A minibinder for tetrahydropyridine N-acetyltransferase

A methionine, set in a loop between a glycine and another glycine, marked this site on bacterial 2,3,4,5-tetrahydropyridine-2,6-dicarboxylate N-acetyltransferase. Around it lay more loops, short strands and a helix. The binder was an 81-residue miniprotein. All structures and binding outcomes described here were predicted by computation, and none came from an assay.

Target sequence: MIINFMDKKPTVQEDVYISGTSVIIGDVTLKRNTNVWFGAVLRGDVASIIIGENTNVQENAIIHVDENEHVEVGEGCTIGHGAIIHGCKIGNNTLIGMGAIILNGAQIGNNTIVGAGSLVTQNKKFEDGVLILGNPAKVVRNLTEEEIKNNKKSCLGYIELSKKIKE

Starting binder: GEREELERRHREYAARIAPDDPELRRQLDEVLDRAVEAGLPLELFEADFYSLAIQAETEEFRPQAARAGRVLVERIERFLQ

At the outset, the binder's third helix lay along target residues L95, I113 and L133, while its fourth passed M98, H81 and K138. Each design was made from, and compared with, the best one so far, called the working design. Every swap was in the binder.

Design 1. The swap S51→T was predicted to leave affinity about as it was. In the third helix, serine had rested against the target's L95, and threonine's extra methyl reached I113 as well. Binder D48, however, lost touch with target M98. The starting binder remained the working design.

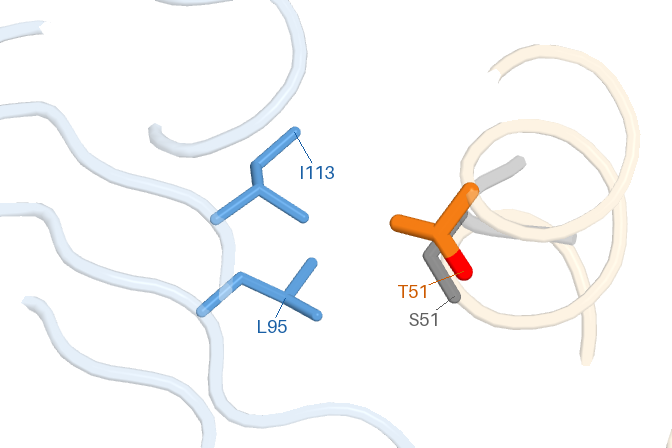
S51→T beside target L95 and I113, with the old side chain gray, the new one orange and target residues blue. Here and below, any dashes link polar atoms that lie close in one sampled model; only those that persist from model to model count as bonds in the text.

Design 2. According to the structural model, Y50→W left binding essentially unaffected. Tyrosine, in the third helix, had lain against target L95, I113 and N150 and hydrogen-bonded to the backbone of E147. Tryptophan kept the packing, added N151 and bonded to S154 instead. The site apparently had room for a larger ring without rewarding it, and the swap was dropped.

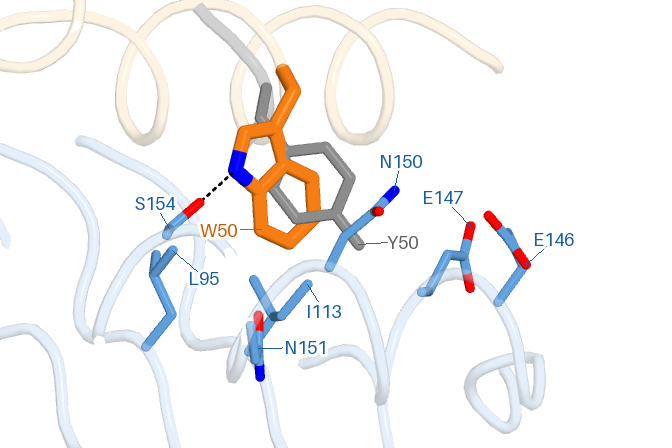
Y50→W among target L95, I113, E147, N150, N151 and S154.

Design 3. With F61→A and A68→I, both in the fourth helix, the predicted interaction suffered. Phenylalanine had covered target L133, G134, K138 and V140, whereas alanine only grazed L133, and binder E60 lost its salt bridge to K138. Isoleucine sat more firmly than alanine against target M98 and A116. Uncovering the largely nonpolar patch was the likelier cost, though neither swap was tested alone. Neither was kept.

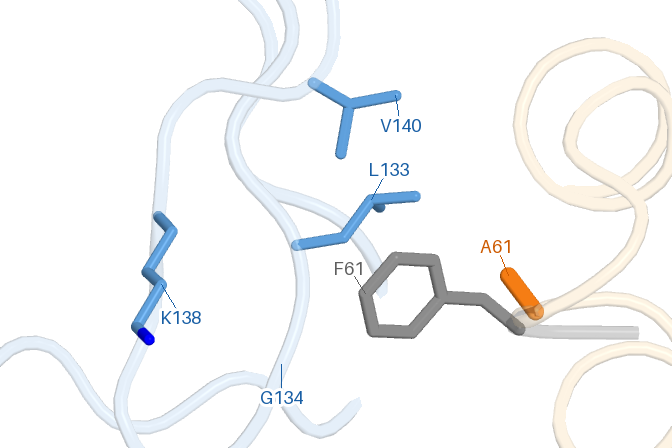
F61→A opposite target L133, G134, K138 and V140.

Design 4. E60→D made little difference to predicted affinity and was not adopted. The shorter acid, in the fourth helix, gave up glutamate's salt bridge to target K138 and found no steady partner. Binder F61 also slipped off K138, and binder E57 parted from both target R141 and the like-charged E147. The bridge at position 60 therefore seemed dispensable.

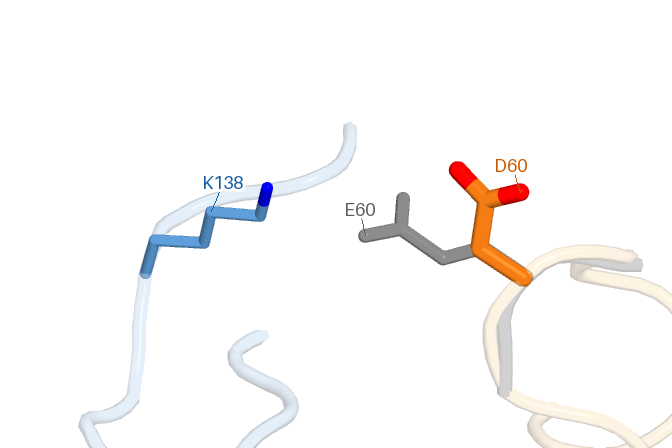
E60→D near target K138.

Design 5. In the model, Q55→R with Q64→H sharply decreased binding, and both were discarded. Q55, in the third helix, had fitted against target G115 and L133 and hydrogen-bonded to the backbone of A116. Q64, in the fourth, had only brushed A116 and G134. The variant could not be placed reliably, so its contacts were unknown. A long, charged arginine may have been hard to accommodate so near the target's backbone.

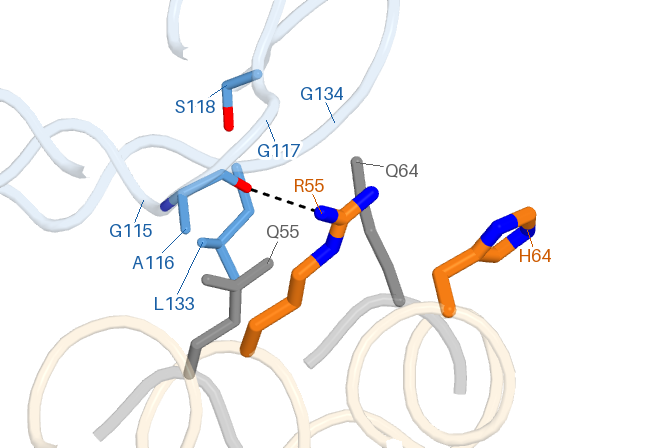
Q55→R and Q64→H by target G115, A116, L133 and G134.

Design 6. The modelled interaction suffered severely with D48→Y and F61→I. D48, in the third helix, had hydrogen-bonded to target H81 and leaned on M98, while F61 had covered the patch around L133. No trustworthy arrangement of the complex emerged. Crowding by tyrosine, loss of the flat ring at 61, or both could have been responsible, and the working design stood.

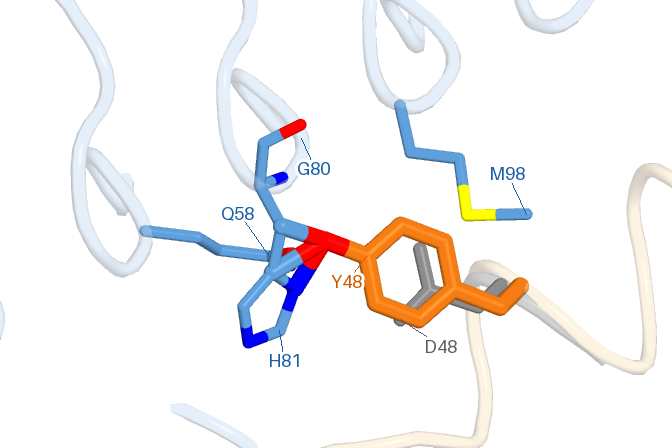
D48→Y near target Q58, G80, H81 and M98.

Design 7. F45→V with A68→Q left predicted affinity much the same. In the third helix, F45 had only skimmed target Y158, and valine made no lasting contact. Glutamine at 68 settled against target A116 but not M98. Position 45 appeared peripheral, and a polar side chain at 68 seemed to add little. The pair was set aside.

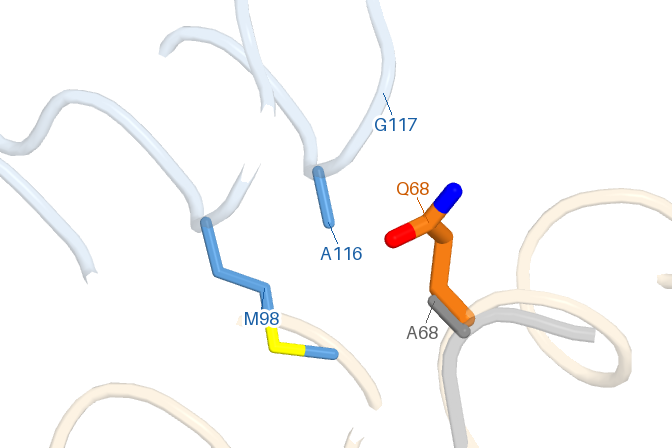
A68→Q beside target M98, A116 and G117.

Design 8. According to the model, T58→M with E60→Y greatly decreased binding, and the pair was rejected. In the loop between the third and fourth helices, threonine had touched target L133, whereas methionine met V140. Tyrosine lost the bridge to target K138, and binder F61 left that lysine too. Those same losses had been tolerated in design 4, so the contacts did not readily explain so large a fall.

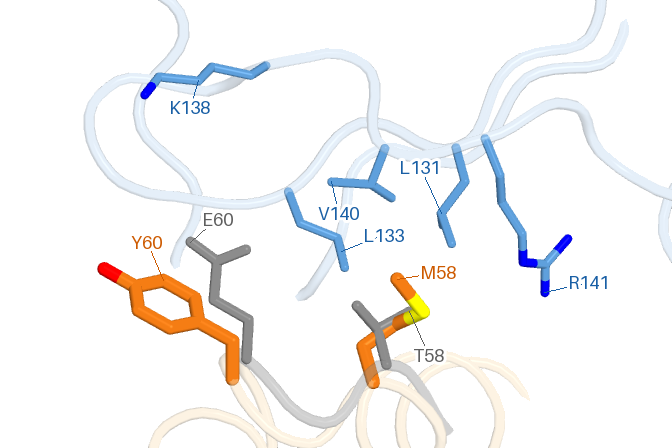
T58→M and E60→Y near target L131, L133, K138, V140 and R141.

Design 9. The predicted interaction suffered with L44→V and E60→Q. Leucine, in the third helix, had nestled against target W37 and L161, its backbone bonded to Y158. Valine left W37, lay against G157, Y158 and L161, and moved the backbone bond to S154. Glutamine gave up the K138 bridge, and binder F61 again left that lysine. Since that bridge had seemed dispensable, suspicion fell on the shorter, branched valine. Neither swap was retained.

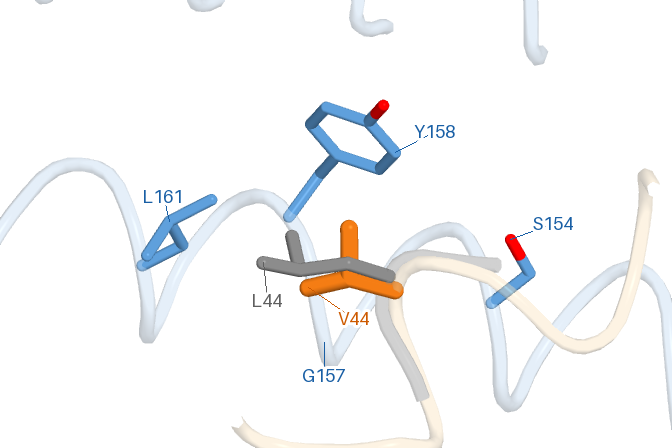
L44→V by target S154, G157, Y158 and L161, with the old binder laid onto the new pose.

Design 10. E43→D had no appreciable effect on predicted affinity and was not kept. Glutamate, in the third helix, had made only glancing contact with target G157 and Y158. Aspartate did the same and also brushed L161. At the rim of the interface, the length of the acid seemed unimportant.

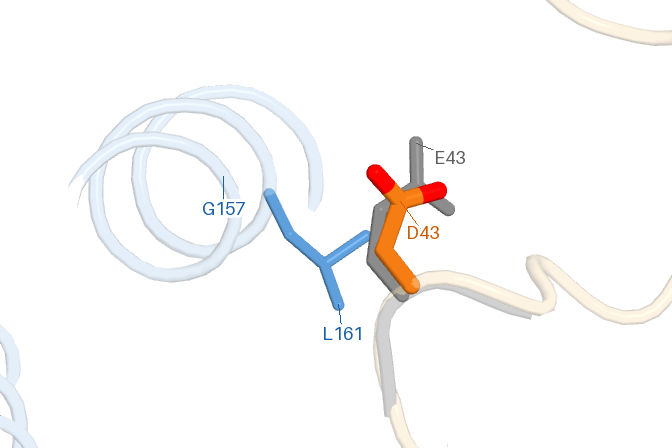
E43→D near target G157 and L161.

Design 11. The model indicated that E43→Y with Q55→T decreased binding. Tyrosine came to rest on target G157. Threonine still touched L133 but lost glutamine's contact with G115 and its bond to the A116 backbone. Binder Q64 formed new hydrogen bonds to target A116, S118 and G134, without rescuing the design. This again suggested that glutamine suited position 55, although tyrosine could have shared the blame. Both swaps were dropped.

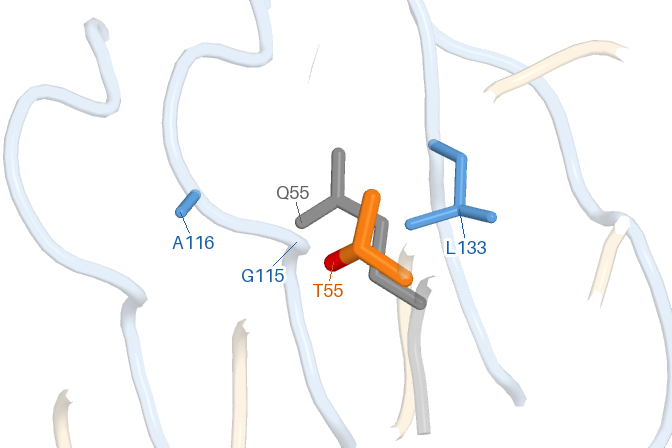
Q55→T beside target G115, A116 and L133.

Design 12. The predicted interaction benefited from A68→M. Alanine had scarcely reached target M98 and A116, whereas methionine lay against both and extended to G117. Elsewhere, binder A47 met target L95 and the backbone of binder L44 bonded to H81, while D48 left M98. A flexible, nonpolar side chain probably filled space that alanine had left empty and polar glutamine had used poorly. This became the working design.

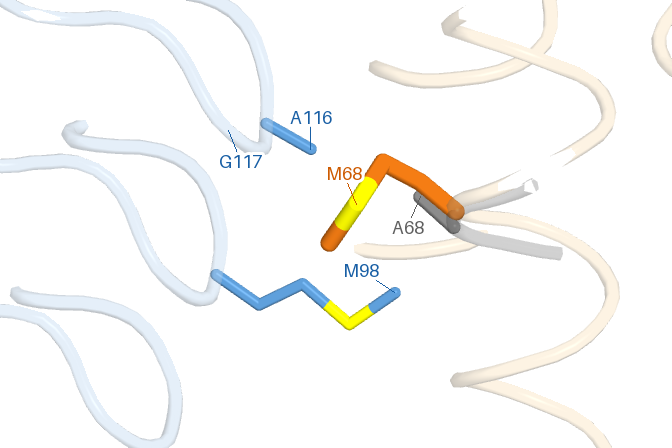
A68→M against target M98, A116 and G117.

Design 13. D48→S with M68→L left predicted affinity about level. Serine lost aspartate's hydrogen bond to target H81. Leucine held on to M98 and A116 but not G117. Binder L44 and F79 gained contacts with target W37 and F38, respectively, while S51 left L95. Leucine thus seemed a workable nonpolar filler, and the H81 bond not essential. The working design kept D48 and M68.

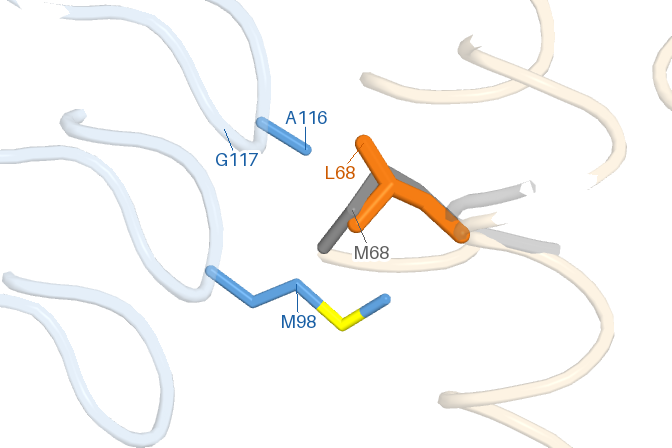
M68→L beside target M98, A116 and G117.

Design 14. In the structural model, Y50→A with F61→Y decreased binding. Alanine abandoned everything tyrosine had held at 50, namely target L95, N150 and E147 with its backbone bond. The new tyrosine at 61 still covered L133, G134 and V140, though not K138. The emptied site at 50 was the more obvious loss, but the added hydroxyl at 61 could not be cleared. Neither was carried forward.

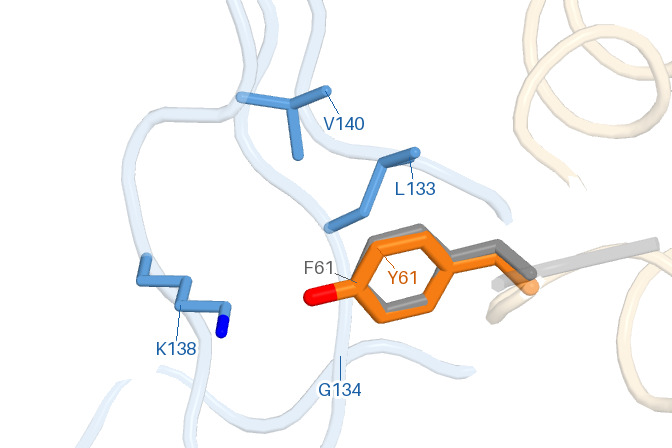
F61→Y opposite target L133, G134, K138 and V140.

Design 15. The modelled interaction benefited from Y50→F with T58→E, and both entered the working design. Phenylalanine gave up the bond to the target's E147 backbone but lay against L95, I113, E147 and N150. At 58, threonine had by now touched only target V140, whereas glutamate spanned L133 and V140 and formed a salt bridge with R141. Its methylenes plausibly suited the nonpolar strand residues and its charge the arginine, but the gain could not be assigned to either swap.

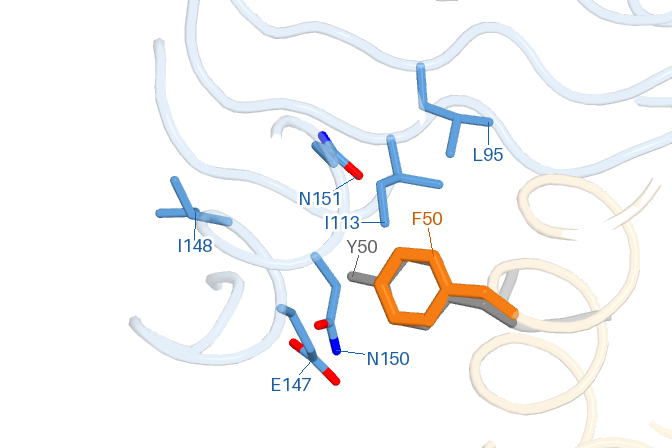
Y50→F among target L95, I113, E147 and N150.

Design 16. F50→L with F79→E left predicted affinity roughly unchanged. Leucine retained only target N150 from the ring's contacts. In the fourth helix, F79 had grazed target F38 and E59, and glutamate brought a like charge close to E59. Meanwhile, the backbone of binder A47 bonded to target S154, and D48 returned to M98, perhaps offsetting these drawbacks. The swaps were not kept.

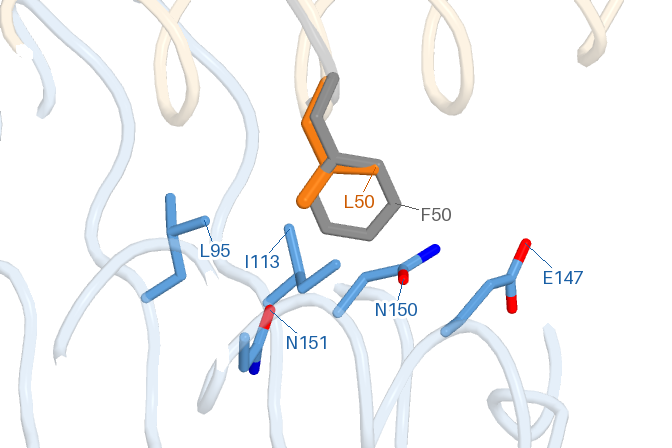
F50→L near target L95, I113, E147 and N150.

Design 17. According to the model, L72→W with R75→Y, both in the fourth helix, decreased binding steeply. Tryptophan touched target M98, as leucine had. Arginine had lain against target H81, whereas tyrosine merely skirted E59 and N60. Two bulky rings may have fitted these loops poorly, and a positive charge near the acidic E59 was gone. Both were rejected.

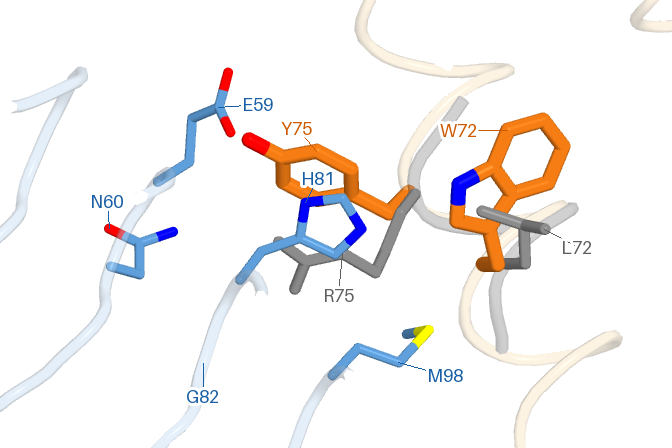
R75→Y and L72→W near target E59, N60, H81 and M98.

Design 18. The predicted interaction benefited from S51→T with F79→H. Threonine contacted target G115, where serine had contacted L95. Histidine replaced phenylalanine's light touch with a hydrogen bond to target E59. Binder D48 regained M98, and I54 moved from target L131 and E147 to I113. S51→T alone had been neutral in design 1, which pointed toward histidine, but the surrounding binder had since changed and the credit remained uncertain. Both swaps were kept.

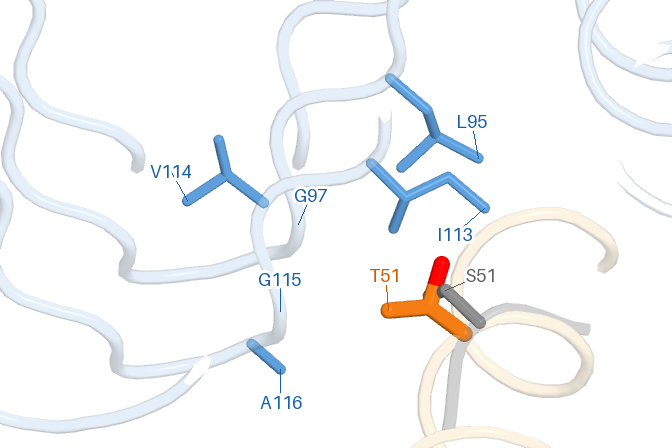
S51→T among target L95, G97, I113, G115 and A116.

Design 18 was the best overall, carrying Y50→F, S51→T, T58→E, A68→M and F79→H. It was predicted to bind far better than the starting binder, with a confidently modelled interface.

Final binder: GEREELERRHREYAARIAPDDPELRRQLDEVLDRAVEAGLPLELFEADFFTLAIQAEEEEFRPQAARMGRVLVERIERHLQ

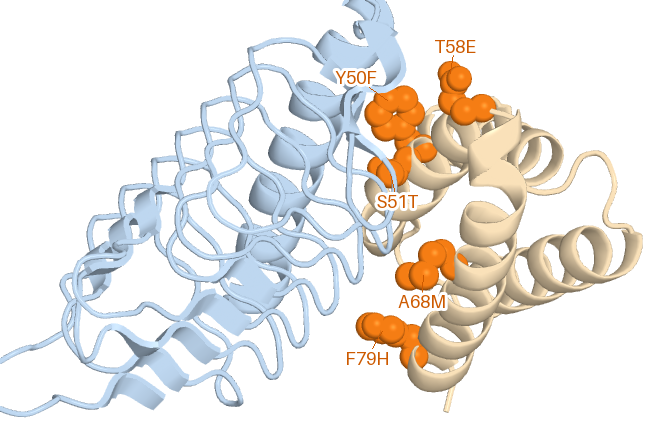
The final complex, with the target pale blue, the binder pale orange and side chains that differ from the start as orange spheres.

Taken together, the predictions favored nonpolar cover for the target's exposed hydrophobic patches. The clearest case was binder position 68, where methionine, or apparently leucine, filled the space by target M98 and A116. Position 50 accepted several sizeable side chains near target L95 and N150, with phenylalanine in the best design. Every design that replaced F61, over target L133 and V140, or L44, against L161, fared worse, though always alongside a second swap.

Among polar residues, the predictions favored binder Q55 by the target's A116 backbone, glutamate at 58 facing target R141, and a hydrogen-bonding histidine at 79 facing target E59, again on evidence from paired swaps. The length of the acid at 43, the ring at 45 and the salt bridge from 60 seemed to matter little. The changes to avoid were those seen in the designs predicted to be weaker: alanine at 50 or 61, valine at 44, arginine or threonine at 55, methionine at 58 paired with tyrosine at 60, and large rings at 48, 72 and 75, beside the target's H81 and M98.